# Designing a minibinder for a TIGR00725 family protein

The target is a TIGR00725 family protein from Actinomycetes bacterium.

Target sequence: MNTPPYVAVIGASNATEWELASAERVGQLLAEAGYVLVCGGLGGVMDAAARGSAAGGGISIGILPDNERDSASRHLTVAIATGFGEARNVIVARSADAVIAVGGDAVTQLRRLLPQMS

Starting minibinder: MRRRRIREVIFYDGDEDDEDAEPRPFVIIHKDDEGEIVVEVIIINGPPENYRFFRRVIEIALEVEEEIEEAEEQ

Every structure and effect on binding described here is computed from a model of the interface, not measured.

## p.Glu40Leu

What does p.Glu40Leu do in the binder's third strand? It is predicted to destabilize the complex severely. Glu40 has no consistent contact with the target, yet with leucine the model cannot place the binder reliably. Contacts do not explain this; perhaps the site needs a polar or charged side chain. The starting design remains the template, the best so far, on which new mutations are made.

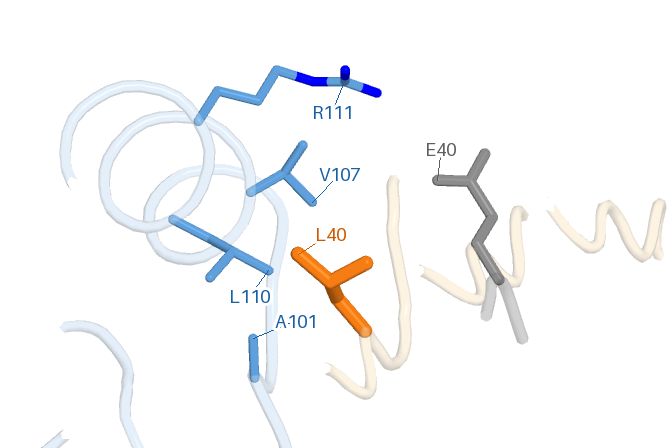
p.Glu40Leu, laid onto the earlier pose near target Val107, Leu110 and Arg111, with the old side chain gray, the new one orange and target residues blue. Throughout, dashed lines are the polar contacts of just the one model drawn; the text follows the consensus of the predictions, so the two can differ.

## p.Ile60Met

How does p.Ile60Met fare in the binder's helix? In silico, it performs about as well as the template. Both side chains rest against target Leu29 and Leu30, and methionine also reaches target Tyr35. Either hydrophobic residue seems to suit this patch, and the extra reach brings no clear benefit. The template keeps Ile60.

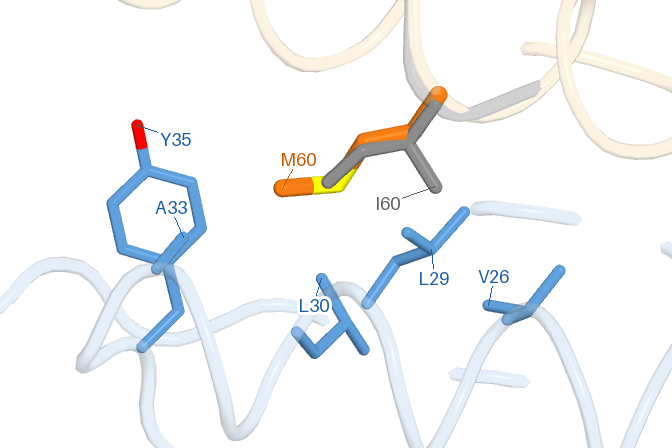
p.Ile60Met beside target Leu29, Leu30 and Tyr35.

## p.Ile28Met

What follows from p.Ile28Met in the binder's second strand? This mutation is predicted to stabilize the complex. Isoleucine touches target Ala101 and Leu110, whereas methionine touches Val107 and Leu110. Its flexible, unbranched chain may fit better against that target helix.

Elsewhere, binder Ile29 meets target Ile100, binder Ile42 meets target Leu114, and binder Glu40 forms a salt bridge with target Arg111. This design becomes the template.

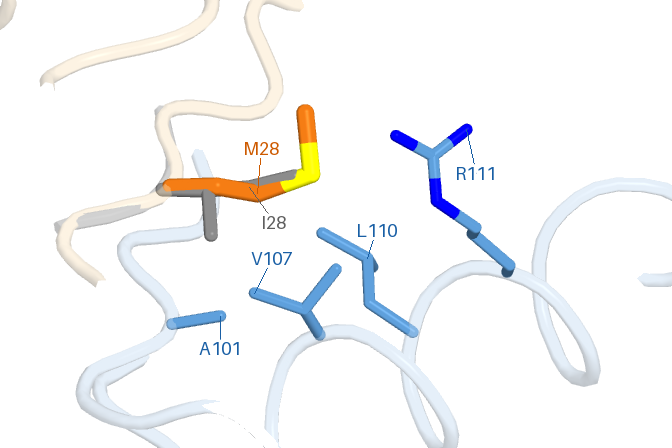
p.Ile28Met among target Ala101, Val107, Leu110 and Arg111.

## p.Arg24Met/p.Asn45Phe/p.Val57Leu/p.Val64Glu

What is the effect of combining p.Arg24Met, p.Asn45Phe, p.Val57Leu and p.Val64Glu? The design underperforms badly in silico, with no dependable binding arrangement.

In the template, binder Arg24 hydrogen-bonds to the backbone of target Ala96 and Met117, which methionine's side chain cannot do. Binder Asn45 only grazes the target. Binder Val57 sits against target Ala98 and Ile100, and binder Val64 against target Ser22, Arg25 and Val26. Extra bulk or charge could disturb these helix contacts, but no single mutation can be blamed. None is kept.

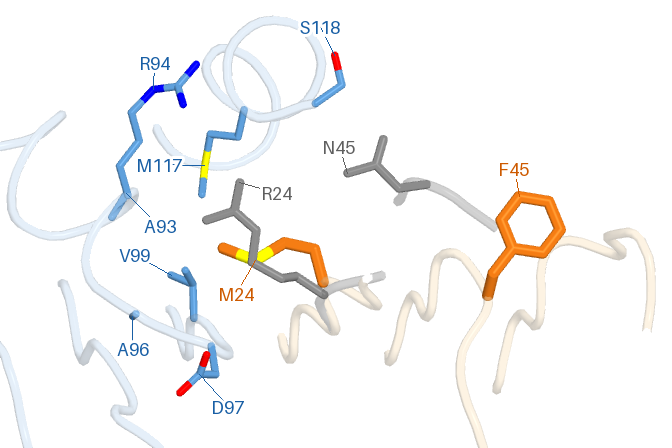
p.Arg24Met and p.Asn45Phe near target Arg94, Asp97, Met117 and Ser118.

## p.Glu69Gln

Does p.Glu69Gln, late in the binder's helix, alter the prediction? The complex is predicted to be about as stable as before. Neither residue engages the target consistently, so the lost charge probably matters little. The template stands.

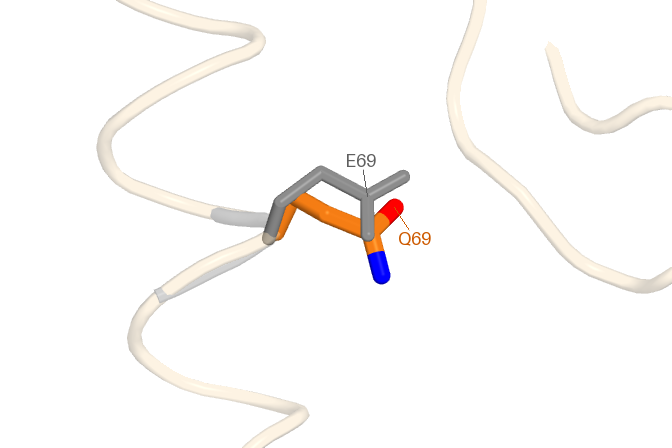
p.Glu69Gln, with no target residue close enough to draw.

## p.Val9Leu/p.Pro25Ile

How do p.Val9Leu and p.Pro25Ile, in the binder's first and second strands, perform together? They outperform the template in silico. Position 9 makes no lasting target contact with either residue. Binder Ile25, like the proline before it, touches target Ala98 and shares a backbone hydrogen bond with target Val99. Binder Arg24 and Ile44 actually lose some contacts.

The contacts therefore do not explain the gain. Isoleucine generally suits a strand better than proline and may steady this one, though Leu9 could also contribute. Both enter the template.

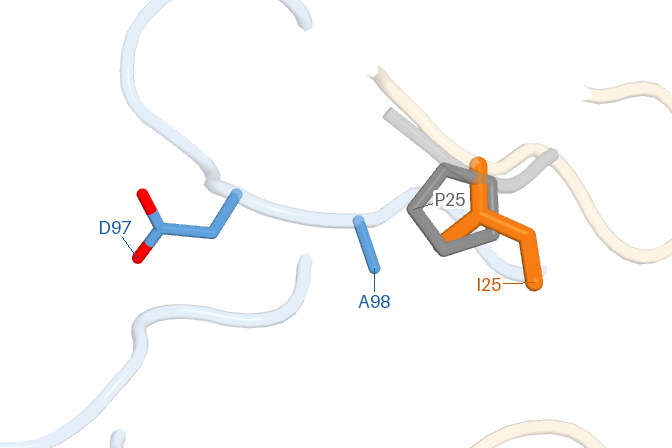
p.Pro25Ile next to target Asp97 and Ala98.

## p.Ala21Val/p.Glu22Pro

What comes of p.Ala21Val and p.Glu22Pro in a binder loop? Predicted stability hardly moves. Neither position holds on to the target before or after, and the loop appears to tolerate the pair. The template is unchanged.

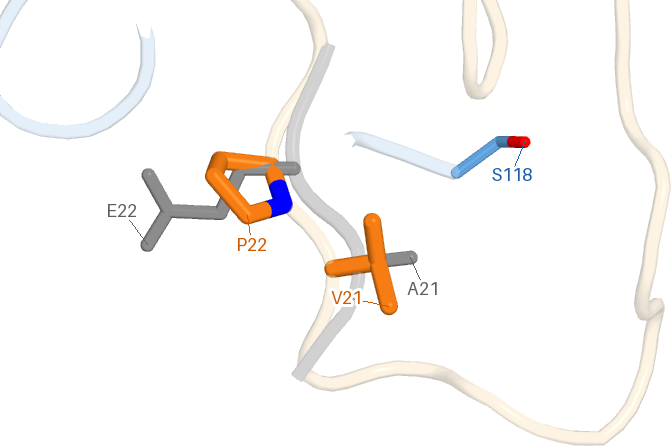
p.Ala21Val and p.Glu22Pro near target Ser118.

## p.Phe53Leu/p.Val64Gln

How does the binder's helix respond to p.Phe53Leu and p.Val64Gln? Together they are predicted to destabilize the complex sharply. Binder Phe53 spans target Pro5, Val7, Tyr35, Asp97 and Ala98, while the smaller leucine loses Val7 and Ala98. Binder Gln64 keeps valine's neighbors and adds a hydrogen bond to target Ser22.

Binder Val57 also loses target Ala98, and binder Ile68 loses target Ala21. The helix may sit less snugly, a cost the new hydrogen bond does not offset, but either mutation could be responsible. Both are dropped.

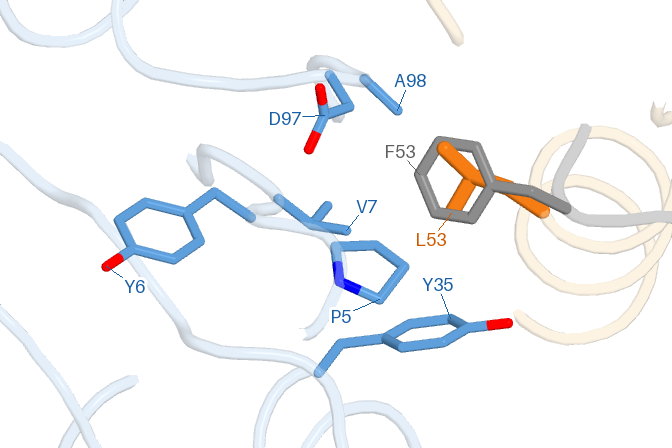
p.Phe53Leu among target Pro5, Val7, Tyr35, Asp97 and Ala98.

## p.Gly14Pro

What does p.Gly14Pro change in a binder loop? The design roughly matches the template in silico. Proline restricts the backbone far more than glycine, but neither makes a persistent target contact here. Gly14 stays.

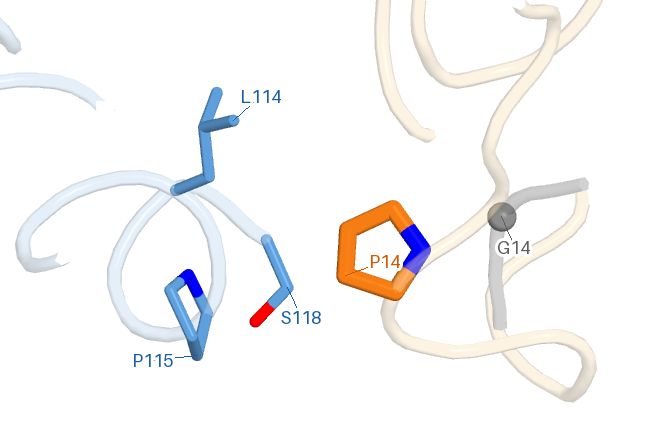
p.Gly14Pro near target Leu114, Pro115 and Ser118, with the old binder laid onto the new pose.

## p.Phe11Ile/p.Ala21Val/p.Glu34Asp/p.Glu40Asp

What happens with p.Phe11Ile, p.Ala21Val, p.Glu34Asp and p.Glu40Asp? The combination is predicted to stabilize the complex. Binder position 11, in the first strand, and loop positions 21 and 34 have no regular target contact before or after. The shorter Asp40 gives up glutamate's salt bridge with target Arg111.

Contacts offer no explanation for the gain, and no mutation can be credited alone. The salt bridge appears dispensable, although aspartate does preserve the negative charge that leucine removed. All four pass into the new template.

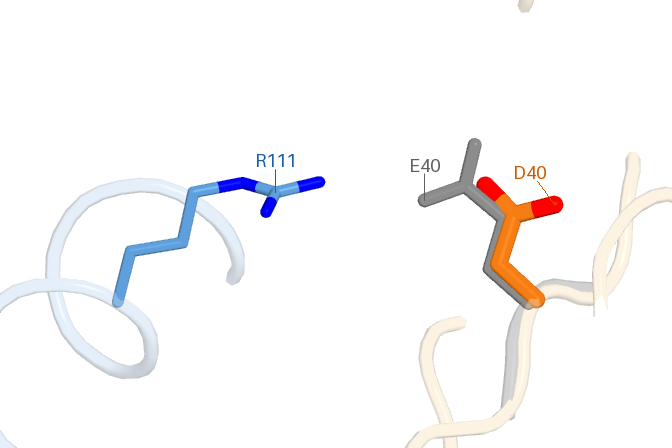
p.Glu40Asp beside target Arg111.

## p.Glu19Ala

How does the design fare with the loop mutation p.Glu19Ala? It is level with the template in silico. Neither residue has a settled contact with the target, so trimming this acidic side chain seems to cost little. It is not carried forward.

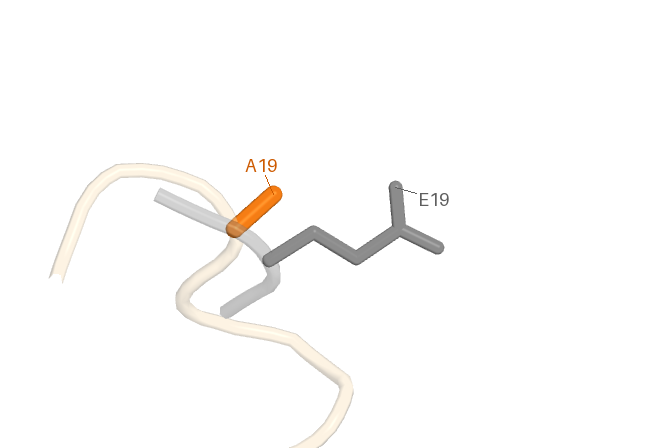
p.Glu19Ala, with no target residue near enough to show.

## p.Leu9Val/p.Ile25Pro/p.Met28Leu/p.Ile68Met

What results from p.Leu9Val, p.Ile25Pro, p.Met28Leu and p.Ile68Met? This design falls far below the template in silico. Yet each position keeps its contacts: binder Pro25 with target Ala98 and Val99, binder Leu28 with target Val107 and Leu110, and binder Met68 with target Ala21 and Ser22. Binder position 9 still has none.

The contacts leave the drop unexplained. Undoing the favorable Leu9 and Ile25 pair plausibly contributes, as might the different side-chain shapes at 28 and 68. The template is retained.

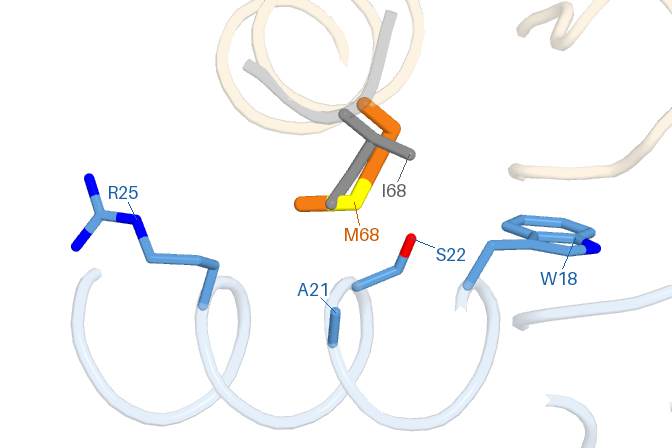
p.Ile68Met near target Trp18, Ala21, Ser22 and Arg25.

## p.Arg52Glu

What does the charge reversal p.Arg52Glu do in the binder's helix? It has little effect on predicted stability. Neither side chain stays in touch with the target, which probably explains why either charge is tolerated. The template keeps Arg52.

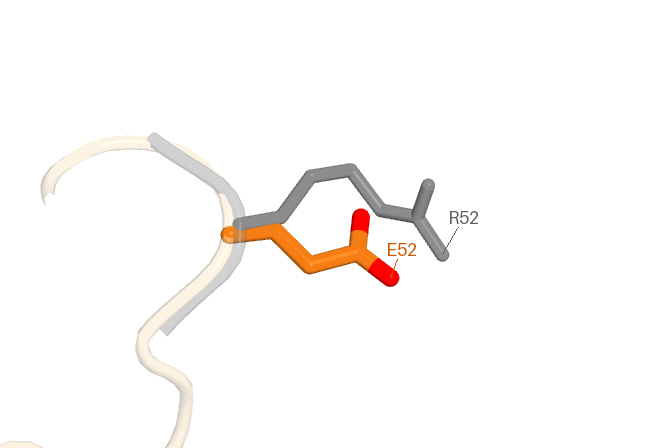
p.Arg52Glu, with no target residue within drawing range.

## p.Phe26Tyr/p.Met28Leu/p.Phe53Ser/p.Glu72Leu

How do p.Phe26Tyr, p.Met28Leu, p.Phe53Ser and p.Glu72Leu act together? They are predicted to destabilize the complex greatly. Binder Phe26 nestles among target Val99, Leu110, Leu114 and Met117, but tyrosine retains only Val99, perhaps because its hydroxyl suits that nonpolar surface poorly. Binder Ser53 keeps only target Pro5 and Tyr35.

Binder Leu28 preserves methionine's partners, and binder position 72 loses a marginal contact with target Trp18. Lost aromatic packing is a likely cause, though the effects cannot be separated. The design is set aside.

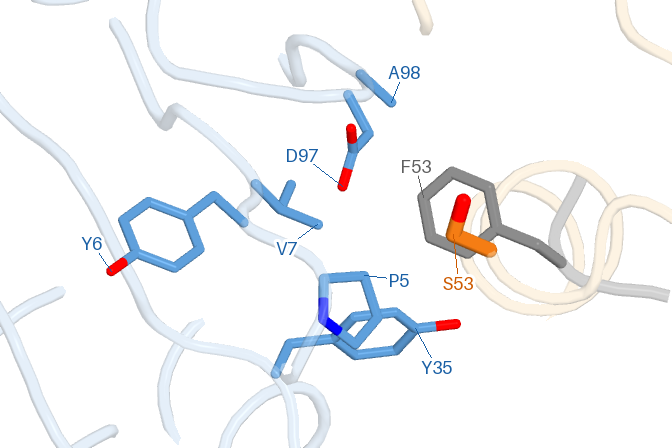
p.Phe53Ser among target Pro5, Val7, Tyr35, Asp97 and Ala98.

## p.Ile25Glu/p.Val27Met/p.Ile37Asn/p.Ile68Leu

What is the outcome of p.Ile25Glu, p.Val27Met, p.Ile37Asn and p.Ile68Leu? The design underperforms by a wide margin in silico. The binder shifts, and its positions 25 and 27 lose their backbone hydrogen bonds to the target strand at Val99 and Ala101. Binder Asn37 still touches target Trp18, while binder Leu68 trades target Ser22 for Trp18.

New backbone bonds form at target Gly103 and Gly104, but binder Phe26 leaves target Val99 and Leu110. Replacing strand-favoring, β-branched residues may have disrupted the original pairing. None of these mutations is adopted.

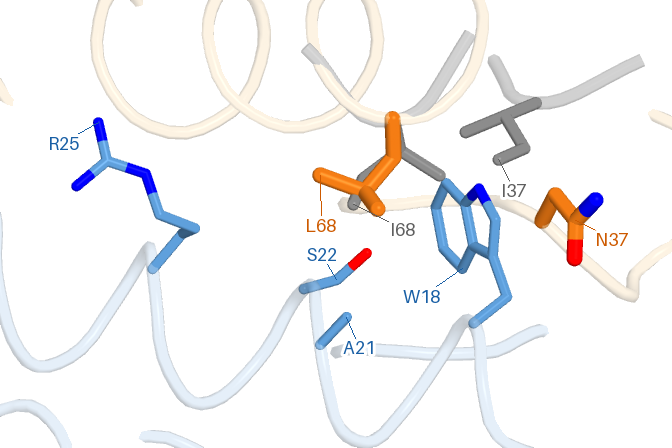
p.Ile68Leu and p.Ile37Asn near target Trp18, Ala21 and Ser22.

## p.Val27Trp/p.Ile29Val/p.Val57Tyr/p.Glu63Phe

Where do p.Val27Trp, p.Ile29Val, p.Val57Tyr and p.Glu63Phe take the design? They are predicted to leave the complex much less stable. Binder Trp27 and Val29 keep their backbone bonds, with Trp27 now touching target Ile100 and Val29 exchanging Ile100 for Trp18. Binder Tyr57 leaves target Ala98 and Ile100 for Ala33. Binder Phe63 loses glutamate's salt bridge to target Arg25 and its contact with Leu29.

The pose moves, and binder Phe53 loses target Pro5 and Val7. The added rings may crowd the helix out of place, though no mutation is tested alone. The template stands.

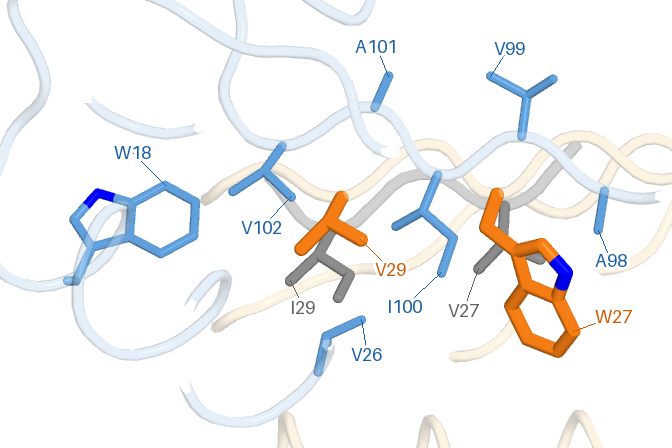
p.Ile29Val and p.Val27Trp near target Trp18, Val99, Ile100 and Ala101.

## The resulting binder

The best design carries p.Val9Leu/p.Phe11Ile/p.Ala21Val/p.Pro25Ile/p.Ile28Met/p.Glu34Asp/p.Glu40Asp. It far outperforms the starting binder in silico, and its interface is modelled with confidence.

Final sequence: MRRRRIRELIIYDGDEDDEDVEPRIFVMIHKDDDGEIVVDVIIINGPPENYRFFRRVIEIALEVEEEIEEAEEQ

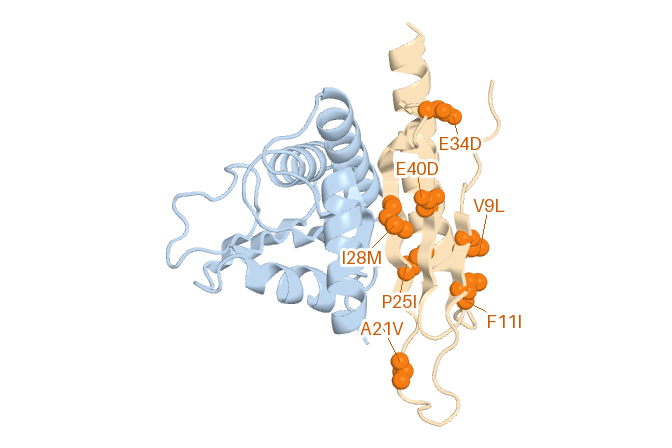
The whole final complex, with the target pale blue, the binder pale orange and side chains that differ from the start as orange spheres.

## What the predictions favor

The predictions favor a binder strand that pairs with target Val99, Ala101 and Gly103 through the backbone of β-branched Ile25, Val27 and Ile29. Between them, Phe26 and Met28 supply hydrophobic side chains for the target helix bearing Val107, Leu110, Leu114 and Met117. Met28 is the only gain traced to a single mutation.

On the binder's helix, the favored pattern is a broad aromatic at 53, compact valines at 57 and 64, and isoleucine or methionine at 60. Ile68 meets target Ala21 and Ser22, while Glu63 and Glu67 pair with target Arg25. In the third strand, binder Ile37 touches target Trp18, and position 40 favors an acidic residue even without a salt bridge.

Leucine at binder position 40 is best avoided. On weaker evidence from combined mutations, so are smaller residues at 53, larger ones at 27 and 57, and polar groups at 25, 26 and 64.